# Replacements in an antibody Fv against heat shock protein 15

Target, heat shock protein 15: MPQADDSKPRLDKWLWAARFFKTRSLAKQAVEGGKVHYNGARTKPSKEPKVGDLLKIRQGLDDLEVEIVAISEQRRGAPEAQRLYRESDTSIKKREAAAAQRKALRGNSPATAGRPTKKQRRDIRHFHDQNH

Starting Fv, with heavy (HC) and light (LC) chains each numbered sequentially: VH: EVQLVQSGAEVKKPGSSVKVSCKASGGSFRNYVYSWVRQAPGQGLEWMGGIVPIYGITNYAQKFQGRVTITADESTSTAYMELSSLRSEDTAVYYCARAVFLYQGAISWGQGTLVTVSS VL: NFMLTQPHSVSESPGKTVTISCTRSSGDSDIRPVYWYQQRPGSAPTTVIYRNDERPSGVPDRFSGSIDSSSNSASLTISGLKTEDEADYYCQSLDSSLAADVFGGGTKLTVL

Co-folded model of the target and the binder:
């Protein structure tokens, strides 16, 4: 077991602070389970995250590709968390297309299709906000 | 798909400045990185710095800190590199390059801009 | 001090296979993605390998990239060499301690 270094940030805390996972324990489990790749390789929860490094993150049915933009181990609101990373246009487009496909397959009728209901919009956001 | 078209060659005197442009066409501009790389005659490639227009974030190679300014104009989809206090050793071809992330490799390159610094 | 070391030159006959190495100078366990560029005389660089082993659209499949994490190195392999492959080849990777891109010194490929 590596010796703890209190002055060094940890990847599992960063992932939690960036709101990719609801709890630090879920972030740790995701890293240990291979759902987070650091610069193209499997990694460990204690990895020191650095600005400019690349993450691929599996969140439920979505894959995200992000660059670390800032280092923080404090979990704040969603706007502050989004400033910790930058997601590529390709990654965003893939996630949005996949989410739209899943919504269409749930059988939303043409009579309701012009405007998603409040619940349908909340379900899409909830799925994105919840890690798996 | 995205083409990067740079401004034309320039001849400059020592002590002056040069500003090279790089216009991106055929795609989205703001959520990409525009980097500048130079190549002196007979030499290899040298990274100078880059910009992420969506955040306005710049980073410069330590060698050029204080002499280089990289900017972007979203309304014209154009990145710029300005190098000041020019010396003869700044004679080089200057390339812009487009990348997905700031510290990752290029997906496309501009045609290059020759800057000649001579008295 | 992070450096990427490439052989200065390599040569090989048409139809053969060549491998160009790119070795990180430190024994650091952090392996970053490696990119490969081709630069023909008088031309701008073009990207031939993206993120270790991905080939951009339009790049012939005889170009391939690989990494060897045990030796902290990357390789560009060109099979079925053609005379048009004669060019300078550069590797590139991130130096995260400086938050800067680093290029290898370049390899001149001659096709004899």
């Amino acid at each position: 077991m590596p010796q703890a270094d209190d002055s060094k940030p940890r990847l599992d805390k960063w992932l939690w602070a960036a709101r990719f996972f609801k709890t630090r324990s879920l972030a740790k489990q995701a890293v240990e389970g291979g759902k987070v790749h650091y610069n193209g390789a499997r990694t460990k929860p204690s990895k020191e995250p650095k600005v400019g490094d690349l993450l691929k993150i599996r969140q439920g049915l979505d894959d995200l590709e992000v660059e670390i933009v800032a280092i923080s181990e404090q979990r704040r609101g969603a706007p502050e968390a989004q400033r910790l990373y930058r997601e590529s246009d390709t990654s965003i487009k893939k996630r949005e297309a996949a989410a739209a496909q899943r919504k269409a397959l749930r059988g939303n009728s043409p009579a309701t299709a012009g405007r998603p209901t409040k619940k349908q919009r909340r379900d899409i956001r909830h799925f994105h906000d919840q890690n798996h | 798909e995205v083409q990067l078209v740079q401004s034309g060659a320039e001849v400059k005197k020592p002590g002056s400045s040069v500003k090279v442009s790089c216009k991106a066409s055929g795609g989205s501009f703001r959520n990409y990185v525009y980097s500048w790389v130079r190549q002196a005659p007979g030499q290899g490639l040298e990274w100078m710095g880059g910009i992420v227009p969506i955040y306005g974030i710049t980073n410069y190679a330590q060698k050029f800190q204080g002499r280089v300014t990289i900017t972007a104009d979203e309304s014209t989809s154009t990145a710029y590199m300005e190098l000041s206090s020019l010396r003869s050793e700044d004679t080089a071809v200057y390339y812009c390059a487009r990348a997905v992330f700031l510290y990752q490799g290029a997906i496309s390159w501009g045609q290059g801009t020759l800057v000649t610094v001579s008295s | 001090n992070f450096m990427l070391t490439q052989p200065h030159s390599v040569s090989e006959s048409p139809g053969k296979t060549v491998t160009i190495s790119c070795t990180r100078s430190s024994g650091d366990s952090d392996i970053r993605p490696v990119y490969w560029y081709q630069q023909r005389p008088g031309s701008a660089p073009t990207t031939v390998i993206y993120r270790n082993d991905e080939r951009p659209s339009g790049v012939p499949d005889r170009f391939s990239g690989s990494i060897d994490s045990s030796s902290n190195s990357a390789s560009l392999t060109i099979s079925g060499l053609k005379t048009e492959d004669e060019a300078d080849y550069y590797c590139q990777s991130l130096d995260s301690s400086l938050a800067a891109d680093v290029f290898g010194g370049g390899t001149k490929l001659t096709v004899l």

All structures and outcomes here come from computer predictions, not laboratory measurements.

## LC A99->L

LC A99 has no consistent contact with the target, so what does leucine do there? Predicted affinity falls sharply, and the model cannot place the antibody reliably. The larger side chain may lack room.

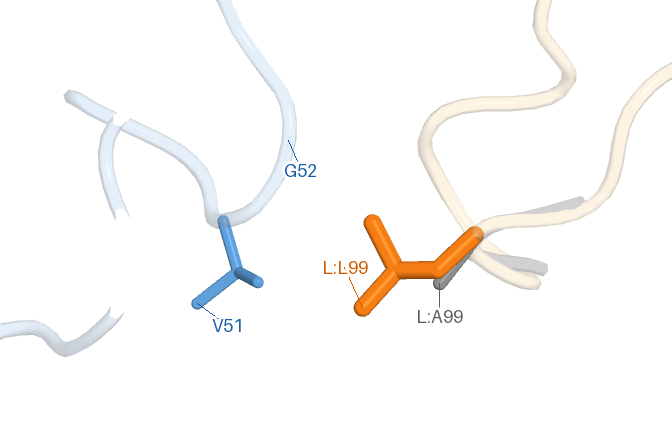
LC A99->L is overlaid on the earlier pose near target V51 and G52, with the old side chain gray, the new orange and the target blue. These views use one predicted model apiece and draw its polar contacts as dashes; the text counts only contacts that most of the models share.

## HC V33->A and LC R32->K

What if HC V33, which grazes target R86, becomes alanine while LC R32, salt-bridged to target D53, becomes lysine? Predicted binding is greatly improved, and this becomes the working design. HC A33 makes no lasting contact, LC K32 keeps the bridge, and LC D30 now lies near the like-charged D53. These contacts do not explain the gain.

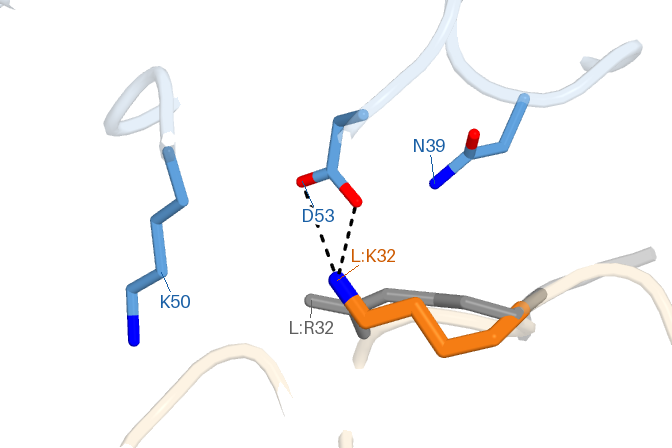
LC R32->K is shown with target N39, K50 and D53.

## HC Y55->L and LC L94->Y

HC Y55 rests against target R86 and LC L94 against target G52; how does exchanging their residue types fare? Predicted affinity rises, and both replacements are kept. HC L55 touches target V69 as well as R86, while LC Y94 stays against G52. The added hydrophobic contact or the ring's broader surface could contribute.

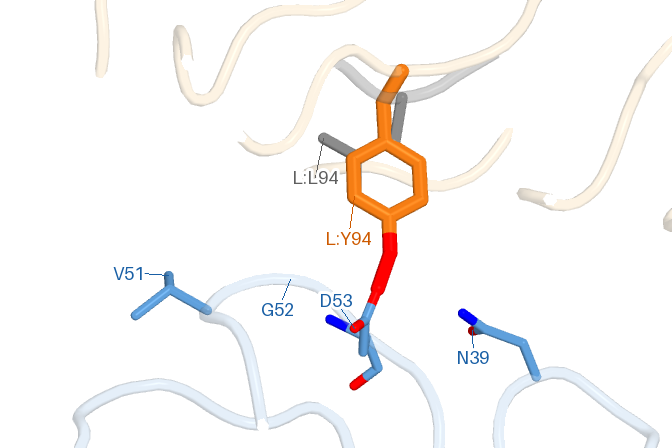
LC L94->Y is shown with target N39, V51, G52 and D53.

## HC N31->K and LC P33->L

HC N31 hydrogen-bonds to target R86, D89 and the E87 backbone, and LC P33 touches target N39. What follows from lysine and leucine, respectively? The pair is computed to be strongly unfavorable. HC K31 keeps its backbone bond to R86 and bridges to D89, and LC L33 also reaches target L54. However, the pose shifts and other HC contacts with V69, R86, E87 and D89 disappear, losses that apparently outweigh new LC bonds to target K50 and N39.

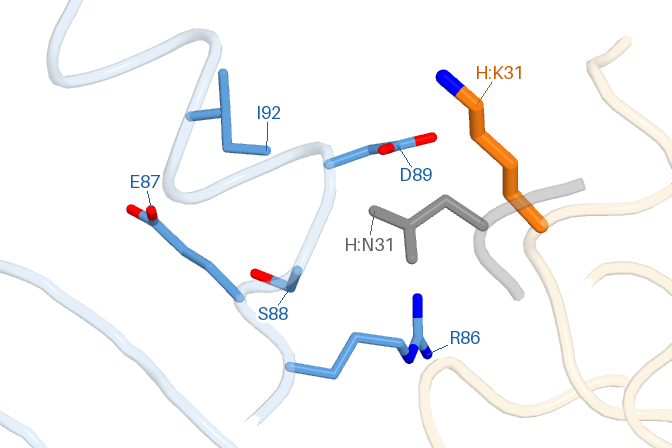
HC N31->K is shown with target R86, E87 and D89.

## HC N31->E and HC L55->W

How about glutamate for the hydrogen-bonding HC N31, with tryptophan for HC L55 on target V69 and R86? By the model, this variant is far less likely to bind. HC E31 loses asparagine's bonds and probably repels nearby target D89, which also loses its bond from HC S28. HC W55 retains only R86.

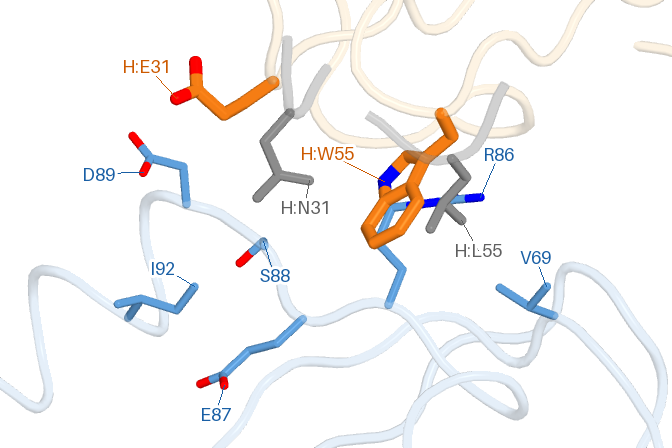
HC N31->E and HC L55->W are shown with target V69, R86 and D89.

## HC I54->L and LC Y94->R

What happens when HC I54, brushing target R86, becomes leucine and LC Y94, against target G52, becomes arginine? Predicted binding is reduced. HC L54 remains peripheral, while LC R94 forms a salt bridge with target D53. That bridge may not repay the lost ring packing, though neither replacement is tested alone.

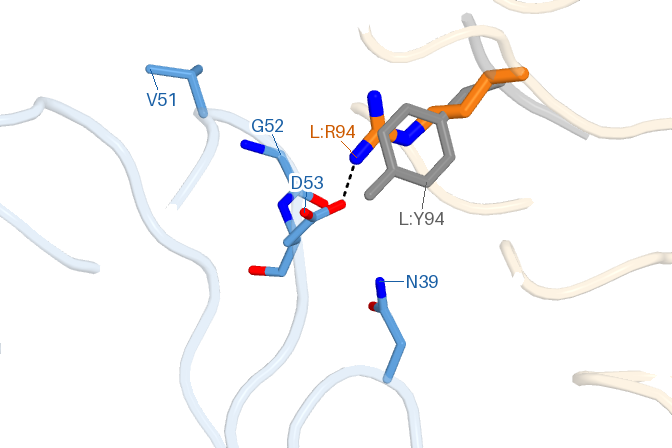
LC Y94->R is shown with target V51, G52 and D53.

## HC N31->Y and LC K32->Q

Can tyrosine stand in for HC N31 at target R86, E87 and D89, and glutamine for LC K32 at target D53? Predicted affinity falls steeply, and no dependable complex emerges. A ring may disrupt the hydrogen bonds, and neutral glutamine cannot form a salt bridge.

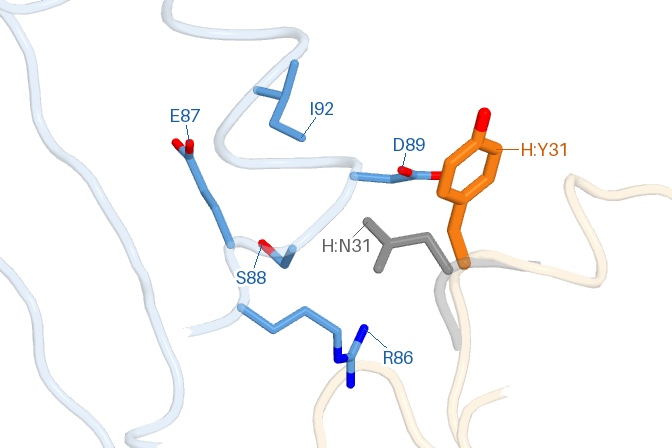
HC N31->Y is overlaid on the earlier pose near target R86, E87 and D89.

## LC S96->K

LC S96 lies against target K50; how does lysine compare? It is computed to be highly unfavorable, leaving the binding position uncertain. Crowding is plausible, perhaps compounded by repulsion between the lysines.

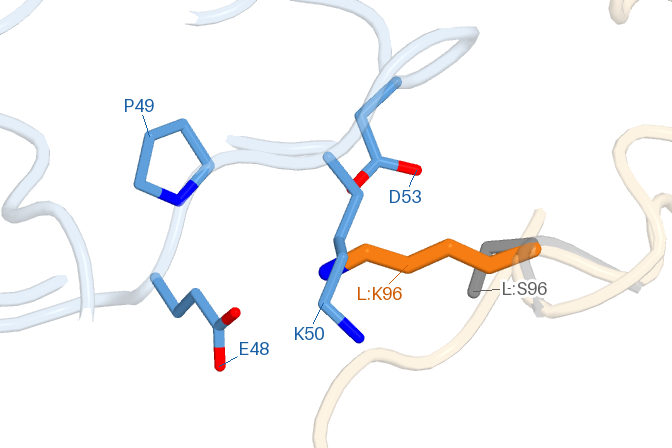
LC S96->K is overlaid on the earlier pose near target E48, K50 and D53.

## LC K32->Y and LC S96->N

What about tyrosine for LC K32, paired with target D53, and asparagine for LC S96 beside target K50? Predicted binding is greatly reduced, with no trustworthy pose. Losing the positive charge, enlarging the serine, or both could be responsible.

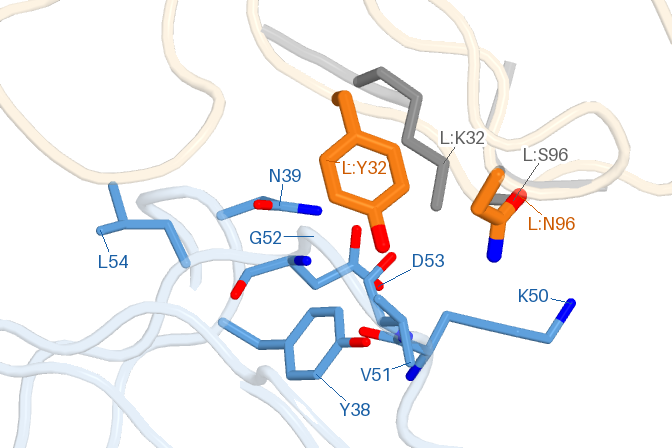
LC K32->Y and LC S96->N are overlaid on the earlier pose near target N39, K50 and D53.

## HC I57->W

HC I57 only skims target V69, so what difference does tryptophan make? Predicted binding is essentially unchanged, and isoleucine stays. The ring reaches target V51, E67 and V69, but extra packing here seems to offer little net benefit.

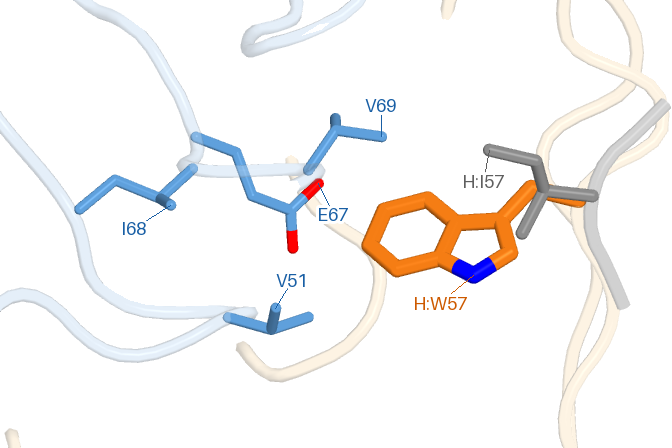
HC I57->W is shown with target V51, E67, I68 and V69.

## HC Y32->W and LC Y94->E

HC Y32 contacts target D89, and LC Y94 covers target G52. What if they become tryptophan and glutamate, respectively? The model finds the variant much less likely to bind and settles on no clear arrangement. Tryptophan may be too bulky, while glutamate removes a ring and could repel target D53.

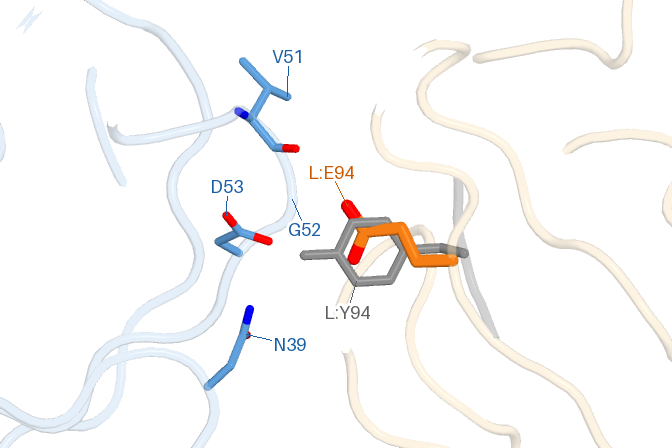
LC Y94->E is overlaid on the earlier pose near target V51, G52 and D53.

## HC V100->D

HC V100 bonds to target R86 through its backbone; does switching to aspartate matter? Predicted affinity falls markedly, and the complex becomes uncertain. Although aspartate has the same backbone, its charge may be costly to bury near the target's acidic residues.

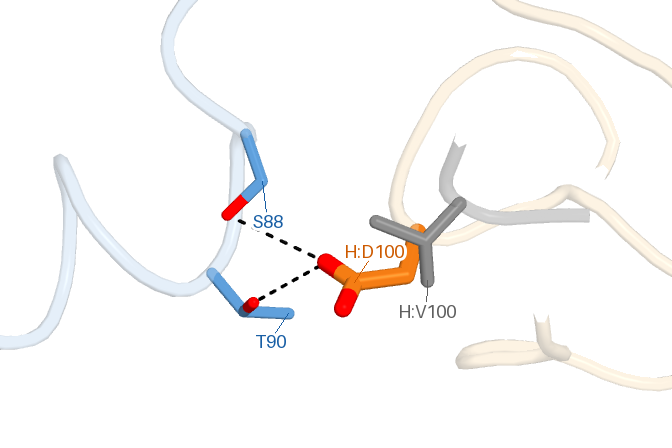
HC V100->D is shown with target S88 and T90.

## LC K32->R

What does returning LC K32, the partner of target D53, to arginine do? Predicted binding is improved, and arginine joins the working design. The salt bridge persists, and HC Q104 gains a hydrogen bond to the target G52 backbone. Arginine's broader charged group may seat the loops better. This also suggests that HC V33->A drove the earlier paired gain, although the background has since changed.

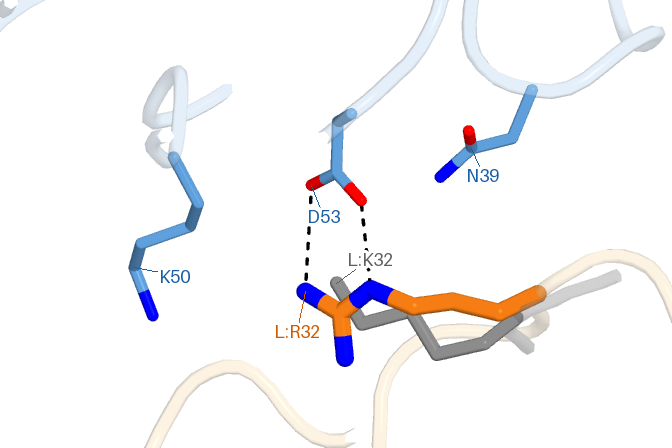
LC K32->R is shown with target N39, K50 and D53.

## HC F101->W

HC F101 nestles among target L54, E65, V66, E67, R86 and S88; how does tryptophan fare? It is computed to be unfavorable. The larger ring keeps those neighbors except R86, and HC Y103 gains contact with target V51. Phenylalanine probably fits the site more closely.

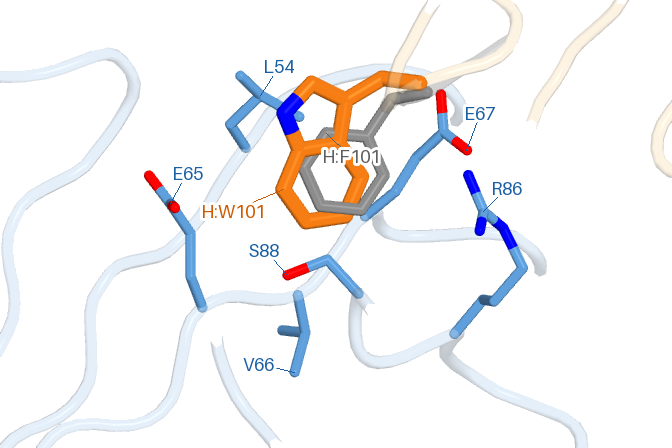
HC F101->W is shown with target L54, E65, V66, E67, R86 and S88.

## HC N31->S and HC Y32->D

What comes of serine for HC N31, bonded to target R86, E87 and D89, plus aspartate for HC Y32, against D89? Predicted affinity falls. HC S31 bonds only to D89, and HC D32 brings a like charge near it. LC R51 gains packing against target L54, but HC contacts with target E67, V69 and R86 are lost. Both repulsion and a thinner bond network may contribute.

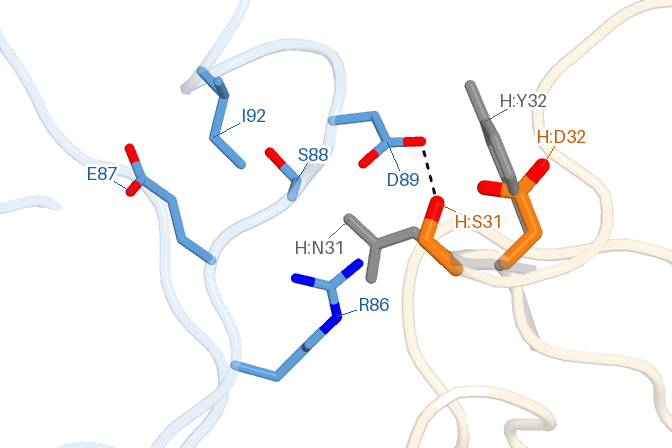
HC N31->S and HC Y32->D are shown with target R86, E87 and D89.

## LC S96->W

How does tryptophan behave where LC S96 meets target K50? Binding is far less likely by the model, which yields no reliable pose. Alongside the lysine result, this suggests limited space.

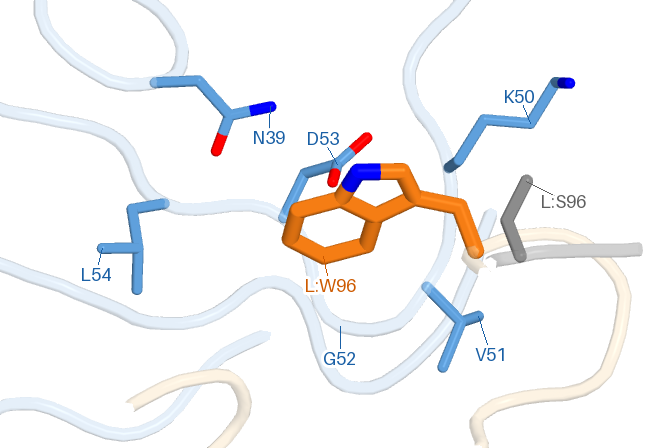
LC S96->W is overlaid on the earlier pose near target K50, V51, G52 and D53.

## LC D30->Q

LC D30 bridges to target K47 but sits near acidic target D53, so what does glutamine change? Predicted binding stays about level, and aspartate is retained. LC Q30 touches target Y38 and K47; losing an attraction and a repulsion may roughly balance.

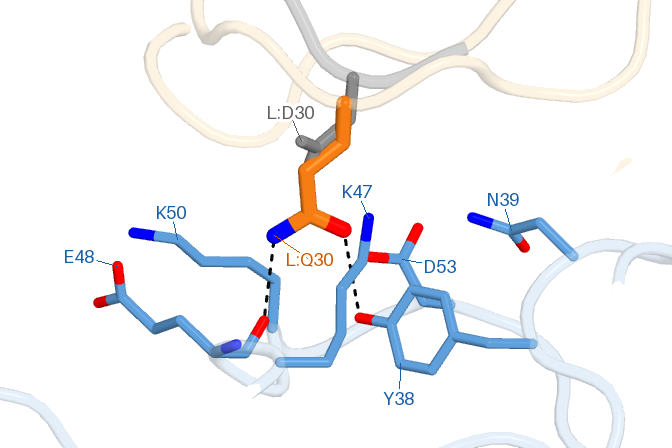
LC D30->Q is shown with target Y38, K47 and D53.

## What the predictions favor

The best design carries HC V33->A, HC Y55->L and LC L94->Y, and its predicted binding is greatly improved over the start.

Its sequence: VH: EVQLVQSGAEVKKPGSSVKVSCKASGGSFRNYAYSWVRQAPGQGLEWMGGIVPILGITNYAQKFQGRVTITADESTSTAYMELSSLRSEDTAVYYCARAVFLYQGAISWGQGTLVTVSS VL: NFMLTQPHSVSESPGKTVTISCTRSSGDSDIRPVYWYQQRPGSAPTTVIYRNDERPSGVPDRFSGSIDSSSNSASLTISGLKTEDEADYYCQSYDSSLAADVFGGGTKLTVL

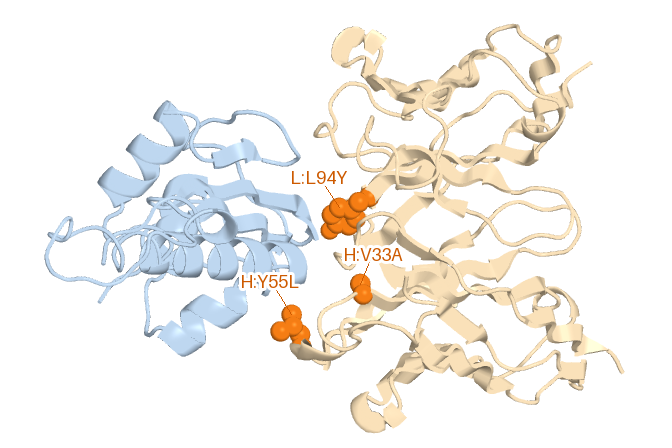
The final complex shows the target in pale blue, the binder in pale orange and the side chains that differ from the start as orange spheres.

On the HC, the predictions favor asparagine at 31 to hydrogen-bond with target R86, E87 and D89, supported by S28 and Y32. HC F101 supplies a well-sized ring against the target's strands, flanked by backbone bonds from HC V100, L102 and Y103. Alanine at HC 33 and leucine at HC 55 also appear suitable, though each arrives in a paired replacement.

On the LC, they favor arginine at 32 opposite target D53, tyrosine at 94 over target V51 and G52, and a small serine at 96 beside target K50. LC R51 adds a salt bridge to target E65.

The predictions argue against bulk at LC 96 and 99, a larger ring at HC 101, aspartate at HC 100 and, on paired evidence, acidic side chains beside target D89. Extra contacts alone do not ensure higher predicted affinity, particularly when existing hydrogen bonds are lost.